# Fitting a nanobody to a bacterial nuclear transport factor 2 family protein

How can one binder satisfy both a helix and a strand? This site, on a bacterial protein of the nuclear transport factor 2 family, sets a helical face carrying acids and alanines beside a strand carrying glycines and arginines. A binder must cover the small residues without stranding the charged ones away from water or a partner.

The target, possibly one domain of the full protein: MGLDEQVRRVADELEIRNLLARLAQMADDGDLNEYVQLFTEDGSWQGPDGGVRRGRADLLAGAQERRASGIQGPNTNTRHVVTTTVIQLAGDTATGRTYYHYYGNTQGVPEQRTMGVYEDEFRRTAQGWKMARRVIQGPPPP

The starting nanobody: QVQLQESGGGLVQAGGSLRLSCAASGSISSIYRMGWYRQAPGKQREFVAISSKKGDFVAGSVKGRFTISRDNAKNTVYLQMNSLEPEDTAVYYCNVLDSRGSYWGQGTQVTVSA

A model of the two together, with the target as the first chain:
Amino acid sequence: MGLDEQVRRVADELEIRNLLARLAQMADDGDLNEYVQLFTEDGSWQGPDGGVRRGRADLLAGAQERRASGIQGPNTNTRHVVTTTVIQLAGDTATGRTYYHYYGNTQGVPEQRTMGVYEDEFRRTAQGWKMARRVIQGPPPP
Amino acid sequence: QVQLQESGGGLVQAGGSLRLSCAASGSISSIYRMGWYRQAPGKQREFVAISSKKGDFVAGSVKGRFTISRDNAKNTVYLQMNSLEPEDTAVYYCNVLDSRGSYWGQGTQVTVSA
């Protein structure tokens, strides 16, 4: 593996790790229209209850629902923290396995409400790396 | 495949009421949630209400006027819309979520005249 290829692999992994952080921050605090742009146009999301959403319009509907129910979003006193992550690059695609924490009561003494695993697929696009498929393994928030 | 049958839309004067229903049929696995979204002309589709195992929730803009309910035996969700206002005018869409996918109805038009 030549130096140029090694640099591309490092850059790719860093971009994907930033994407993971942006996904969490946008879901918790950001504009949901910007959130869905972090997915591919055909992107999918499967929640811990097993429900699946496909495509940006459907992903937006799901994110709006989660904001309305109060399990995430501004002023909900909640936070997702992404951490322990393994990325495997394969050209213009990649996979990721990420442990995450979900907290409540974040303006006081934070309470960890759940831990879970993201099983992720990523795709390189003309606009950079995007989430193509996210499967959440873990109990739904209480 | 899941089929959704929406009904109950129409024209109503401001202050009036409508009740929407959405029945899910076909190859149904366990339904995790059912809900309503709406889209006014030139606007983005927006959340209205959801019914799930964790409870029922309505958007703040319609809280106190709209009530969601669900009949699990019939796989049917209802949206009771009271004190309707002209800004409630939109196409209302049923959304059903199960383990295989997300299903959207064709929409039913609700028009609230001044």

All structures and changes in binding here come from computation, not experiment. Numbering runs sequentially along each chain, without an antibody scheme. Each round makes one or more replacements in the parent, the best design so far.

In the starting model, the binder's framework and CDR2 lie against the target's helical face, while CDR3 follows the strand around target V52.

## Round 1: R33->Y/D98->A/S102->N

Does R33->Y/D98->A/S102->N leave predicted binding better or worse than the parent's?

Result: Far worse. In the parent, binder R33 in CDR1 forms a salt bridge with target E65. In CDR3, D98 grazes the strand, while S102 pairs backbones with target V52 and hydrogen bonds to target D58. The variant cannot be placed reliably, and no single replacement can be blamed.

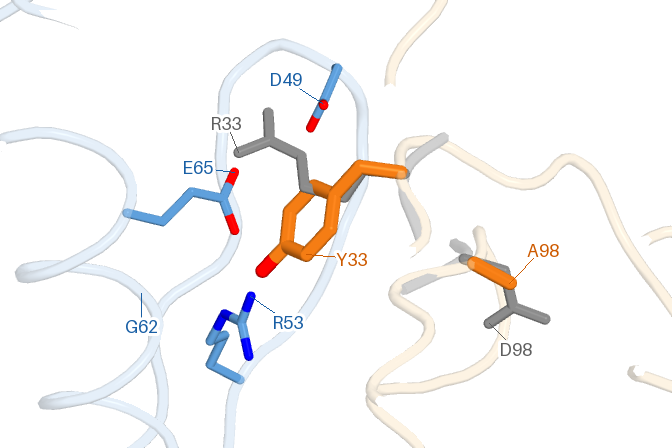
R33->Y/D98->A overlaid on the parent's pose near target D49, R53 and E65, with old side chains gray, new ones orange and target residues blue. These views use one predicted model apiece and draw its polar contacts as dashes; the description keeps to bonds found in a majority of the models.

## Round 2: N95->S

Is N95->S predicted to be deleterious to binding?

Result: Yes, deleterious. Binder N95, at the base of CDR3, hydrogen bonds to target R53. With serine the binding pose becomes uncertain, perhaps because the shorter side chain cannot reach that arginine.

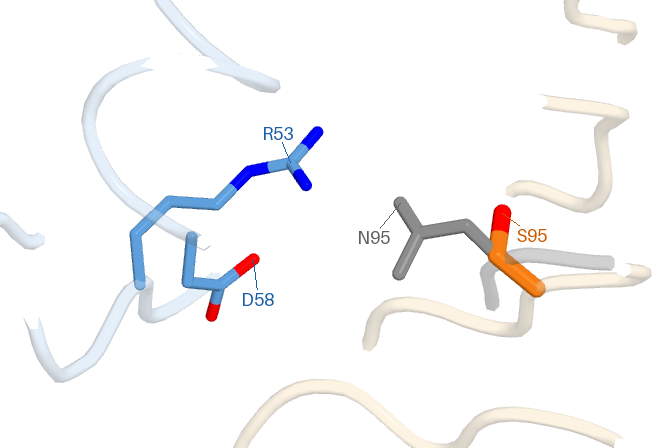
N95->S beside target R53 and D58.

## Round 3: N95->E/G101->L/S102->I

Does N95->E/G101->L/S102->I weaken or strengthen modelled binding?

Result: It weakens it greatly. Binder N95 and S102 supply hydrogen bonds in the parent, and G101 skims target V52. No dependable pose emerges. Glutamate might suit target R53, but target D58 is nearby and isoleucine has no hydroxyl to offer it; these effects cannot be separated.

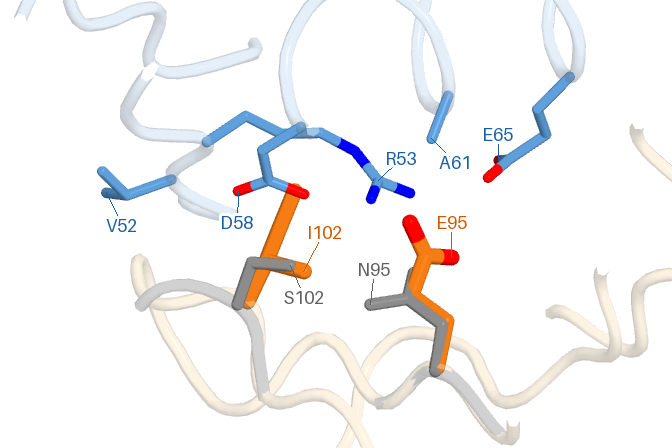
S102->I/N95->E overlaid on the parent's pose near target V52, R53 and D58.

## Round 4: S102->Y

Is the S102->Y variant expected to bind worse than the parent?

Result: Yes, far worse. This time binder S102 changes alone, and the model again finds no convincing arrangement. Tyrosine keeps a hydroxyl but carries it on a large ring, which probably cannot fit where serine meets target V52 and D58.

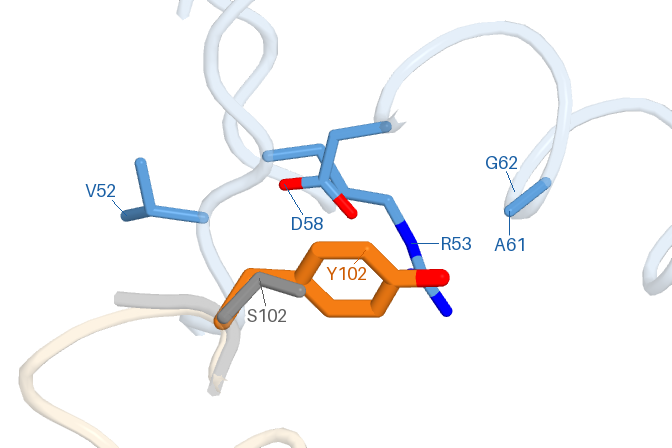
S102->Y overlaid on the parent's pose near target V52, R53 and D58.

## Round 5: Y32->F

Would Y32->F compromise the binder's predicted hold?

Result: Unlikely; the hold probably stays about the same. Binder Y32 in CDR1 rests on target G50 and G51. Phenylalanine rests on target D49 and G51, while binder L97 slips off target V52. The hydroxyl appears dispensable, but with no clear gain the parent stays.

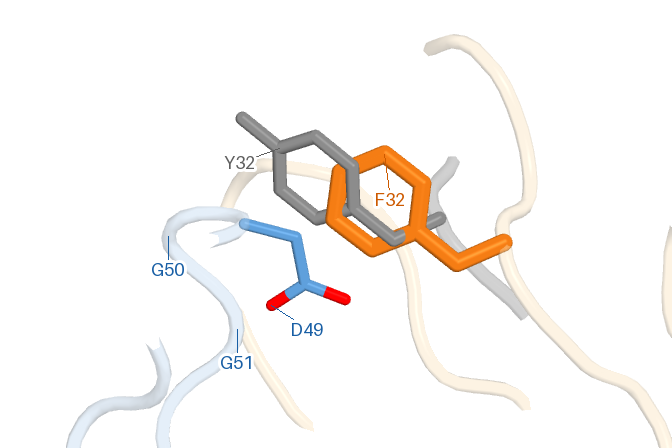
Y32->F beside target D49, G50 and G51.

## Round 6: L97->I

What is the computed verdict on L97->I: a help to binding, a hindrance, or neither?

Result: A large help, and the variant becomes the parent. Binder L97 in CDR3 lies against target G51, V52 and R53. Isoleucine keeps G51 and R53, while binder Y32 loses contact with the target glycines. These losses do not explain the gain. Possibly isoleucine, which branches near the backbone and favors extended conformations, steadies CDR3 along the strand.

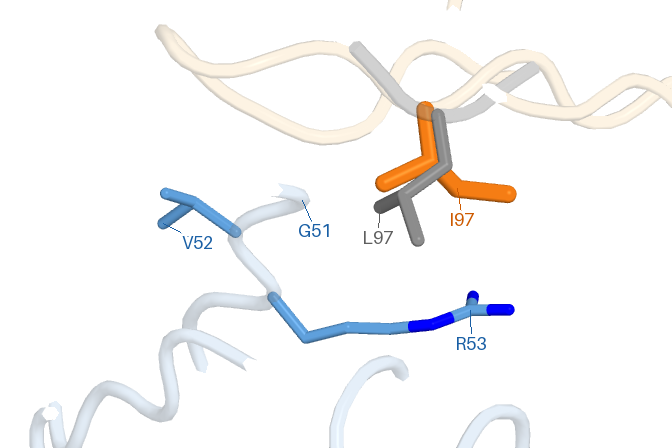
L97->I against target G51, V52 and R53.

## Round 7: I97->K/R100->K/S102->T

Does I97->K/R100->K/S102->T leave modelled binding better or worse?

Result: Much worse. The parent's I97 and S102 both lean on target R53, and its R100 backbone hydrogen bonds to target R54. The variant has no trustworthy pose. Lysine at 97 may repel target R53, or threonine may crowd position 102, but neither is tested alone.

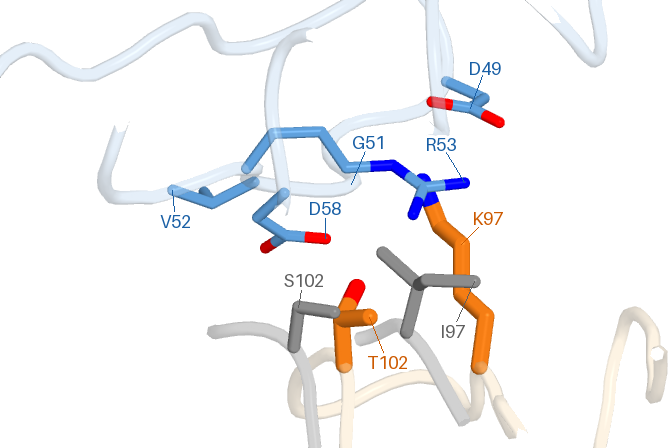
I97->K/S102->T near target G51, V52, R53 and D58.

## Round 8: K54->R

Is K54->R expected to be deleterious to binding?

Result: No, it is advantageous, and is carried forward. Binder K54 in CDR2 only brushes target P141, whereas arginine hydrogen bonds to target S69, plausibly thanks to its longer reach and broad guanidinium group. Binder Y32 also returns to the target glycines, and framework R45 gains a hydrogen bond to the target A57 backbone.

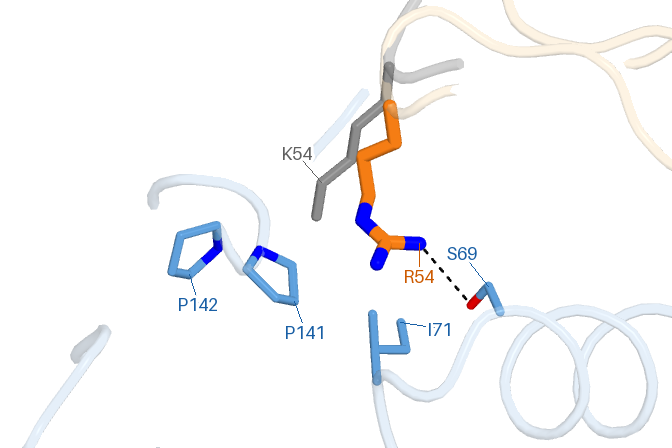
K54->R near target S69, P141 and P142.

## Round 9: Y32->L

Does Y32->L weaken or strengthen predicted binding?

Result: It weakens it sharply. Binder Y32 now spans target D49, G50 and G51, but leucine reaches only G50. Hydrogen bonds from binder R45, R54 and S102 to target A57, S69 and R53, respectively, also disappear. Since phenylalanine is tolerated, a flat ring seems to matter over these glycines, whose backbone lies exposed.

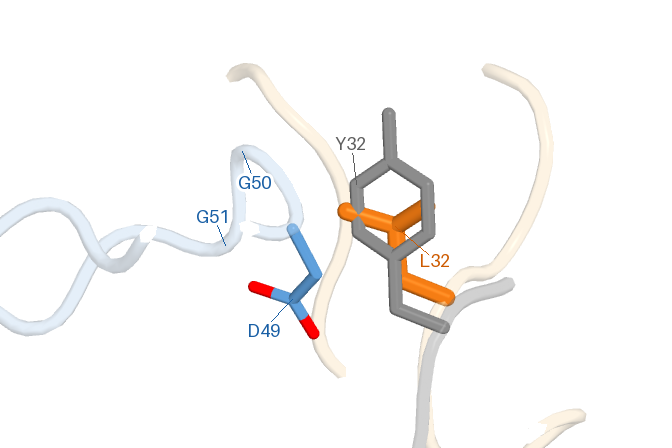
Y32->L beside target D49, G50 and G51.

## Round 10: S102->Q

Is the S102->Q variant predicted to bind worse than the parent?

Result: Yes, much worse. Binder S102 here hydrogen bonds to target R53 and D58 as well as the V52 backbone. With glutamine, no credible pose remains. Together with tyrosine, this suggests that polarity is not enough and the side chain must also be small.

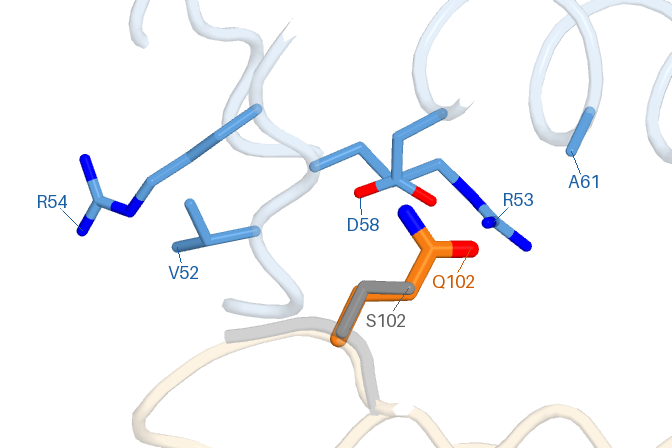
S102->Q overlaid on the parent's pose near target V52, R53 and D58.

## Round 11: D98->I

Would D98->I compromise the modelled hold on the target?

Result: Yes, it likely would. Binder D98 now makes a backbone hydrogen bond with target V52. Isoleucine merely grazes target G51 and V52, and binder R33 loses its packing against target E65. Because the lost bond belongs to the backbone, aspartate may act indirectly, by shaping the loop.

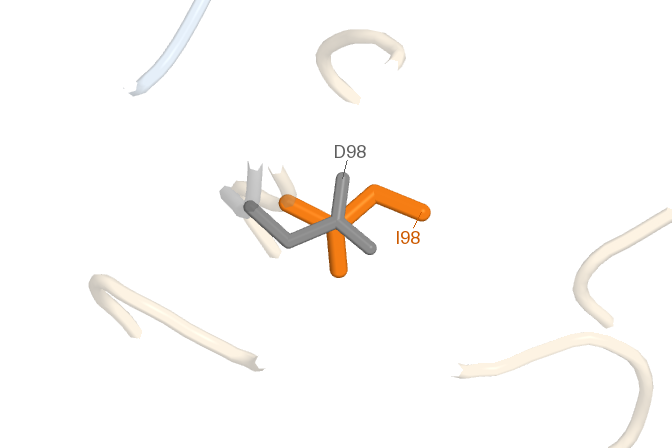
D98->I, with no target residue near enough to be drawn.

## Round 12: R54->T

Is R54->T a predicted help to binding, a hindrance, or neither?

Result: A severe hindrance. Binder R54 hydrogen bonds to target S69, while threonine makes no lasting contact. The bond from binder R45 to target A57 goes too. Threonine is probably too short for a gap that lysine scarcely crosses and arginine spans.

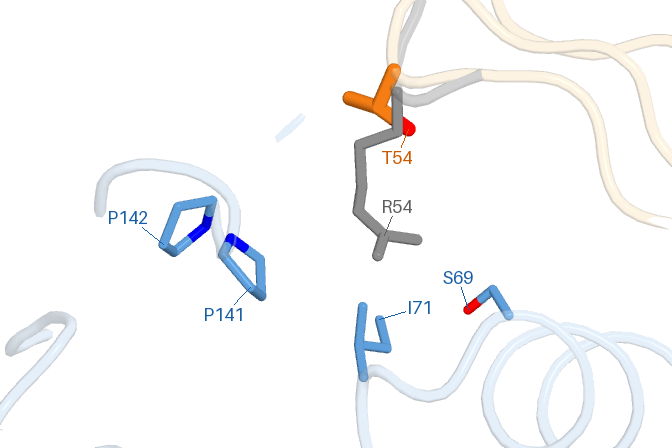
R54->T near target S69, P141 and P142.

## Round 13: F57->V/S99->N/R100->K

Does F57->V/S99->N/R100->K leave computed binding better or worse?

Result: Better, and all three replacements enter the parent. In CDR2, binder F57 touches target S69, whereas valine meets both A68 and S69, perhaps nestling closer to the helix. Binder N99 remains peripheral, like the serine before it. K100 makes a backbone hydrogen bond to target R54, which this parent's R100 only skims.

Meanwhile, binder R54 trades target S69 for the P141 backbone, and binder Y32 leaves target D49. The credit belongs to the set as a whole.

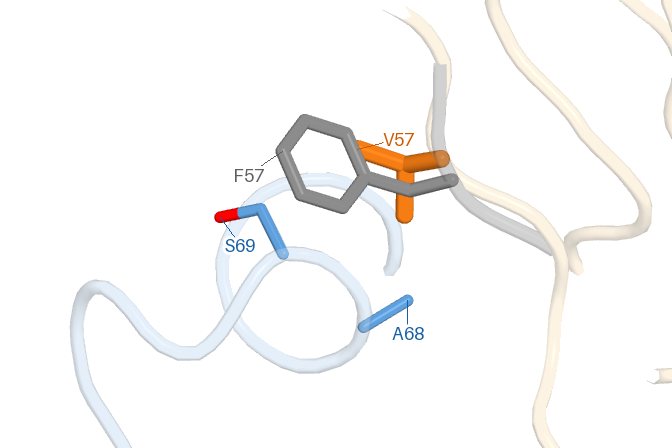
F57->V beside target A68 and S69.

## Round 14: I50->F/N95->H/D98->R

Is I50->F/N95->H/D98->R deleterious to predicted binding?

Result: Yes, strongly. In the parent, binder I50 in CDR2 sits against target E65, while N95 and D98 bond to target R53 and V52. The variant cannot be positioned with confidence. Added bulk or the charge reversal could be responsible.

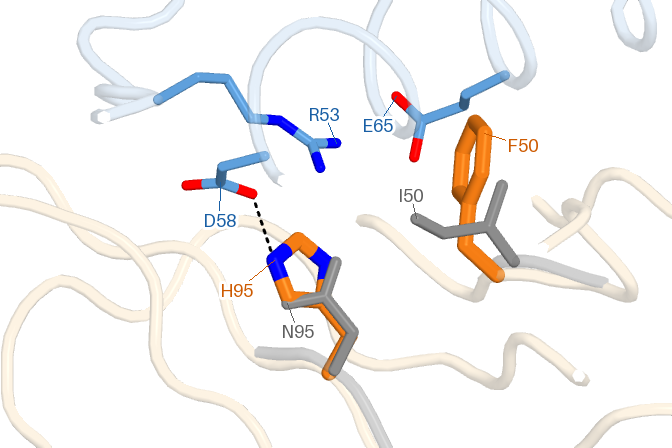
N95->H/I50->F near target R53, D58 and E65.

## Round 15: I50->R

Does I50->R weaken or strengthen the computed interaction?

Result: It weakens it. Arginine keeps binder I50's contact with target E65 and adds a salt bridge. Binder Y32 regains target D49, and the binder F47 backbone bonds to target Q64, but binder D98 loses its backbone bond to target V52. That loss may outweigh a new bridge to a glutamate already paired with binder R33.

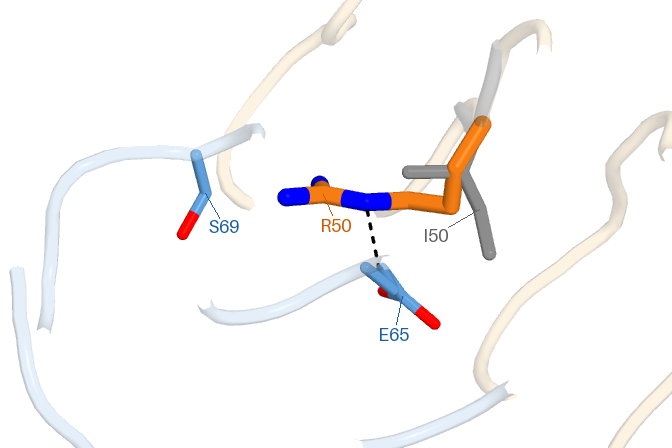
I50->R near target E65 and S69.

## Round 16: R33->E/D98->E/G101->F

Is the R33->E/D98->E/G101->F variant modelled as a worse binder than the parent?

Result: Yes, by a wide margin. Binder R33 now bridges target D49 and E65, despite lying near the positive target R53, while binder D98 and G101 flank target V52. The variant yields no reliable pose. Placing glutamate between two acids is a plausible cause, though not an isolated one.

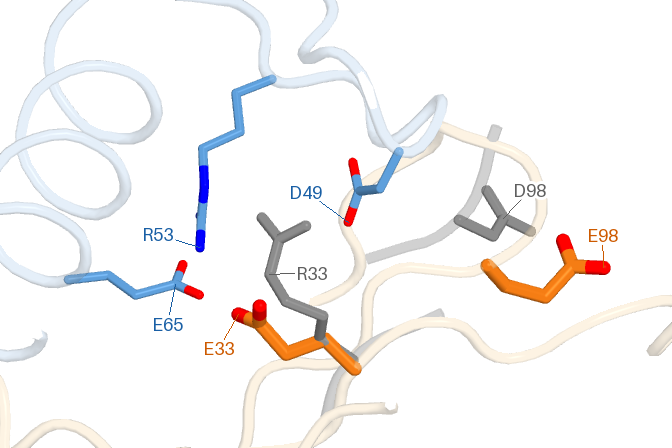
R33->E/D98->E overlaid on the parent's pose near target D49, R53 and E65.

## Round 17: N99->D/K100->A/G101->R

Would N99->D/K100->A/G101->R compromise the expected hold on the target?

Result: Yes, probably badly. Binder N99 and G101 touch the target only lightly, and K100 bonds to target R54 through its backbone, yet the variant's placement is uncertain. Those contacts explain little; losing glycine's flexibility may distort the CDR3 turn.

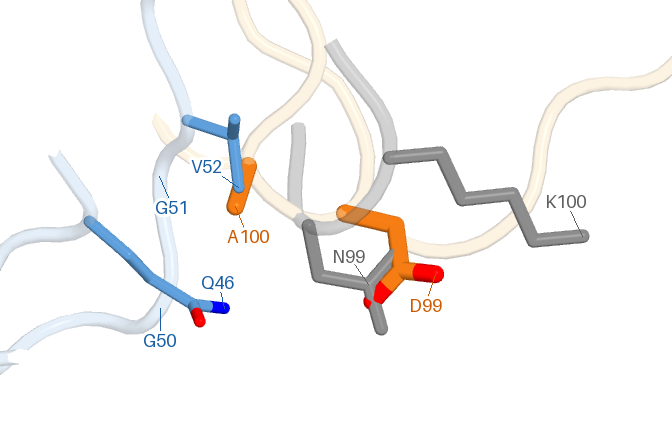
K100->A/N99->D overlaid on the parent's pose near target Q46, G50, G51 and V52.

## The best design

The round 13 design, carrying K54->R/F57->V/L97->I/S99->N/R100->K, is the best overall. It is predicted to bind far better than the starting nanobody, with a confidently modelled interface.

Its sequence: QVQLQESGGGLVQAGGSLRLSCAASGSISSIYRMGWYRQAPGKQREFVAISSKRGDVVAGSVKGRFTISRDNAKNTVYLQMNSLEPEDTAVYYCNVIDNKGSYWGQGTQVTVSA

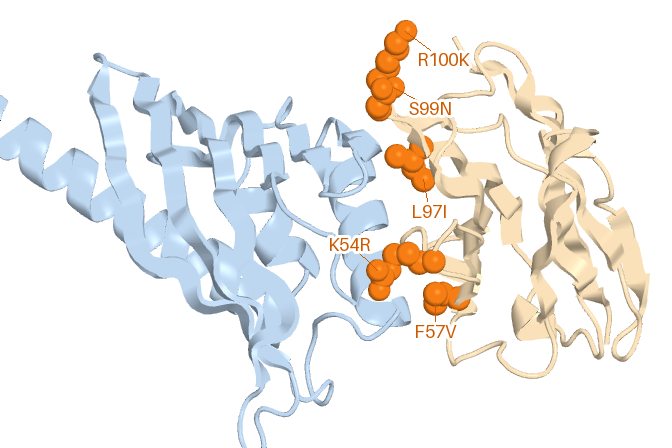
The final complex, with the target pale blue, the binder pale orange and side chains that differ from the start as orange spheres.

## What this target wants

Along the target strand, the predictions favor a CDR3 that pairs backbones with target V52 and R54. They favor binder isoleucine at 97 against target G51 and R53, asparagine at 95 for target R53, aspartate at 98, and a small serine at 102 for target R53 and D58. An aromatic ring at binder 32 is preferred to leucine, although it is not among the final model's firm contacts.

Across the helical face, they favor binder arginine at 33 for target D49 and E65, and a long arginine at 54 reaching target S69 or P141. Compact hydrophobic residues sit at binder 50 and 57, though the valine is supported only as part of a set. Framework residues Y37, Q44, R45, F47 and W104 supply further contacts but are never varied.

The predictions argue against enlarging binder 102, shortening 54 or 95, and putting isoleucine at 98. Replacing G101 also looks risky, on evidence from combined replacements only. Finally, they discourage adding a salt bridge, as at binder 50, when it comes at the expense of backbone pairing with the target strand.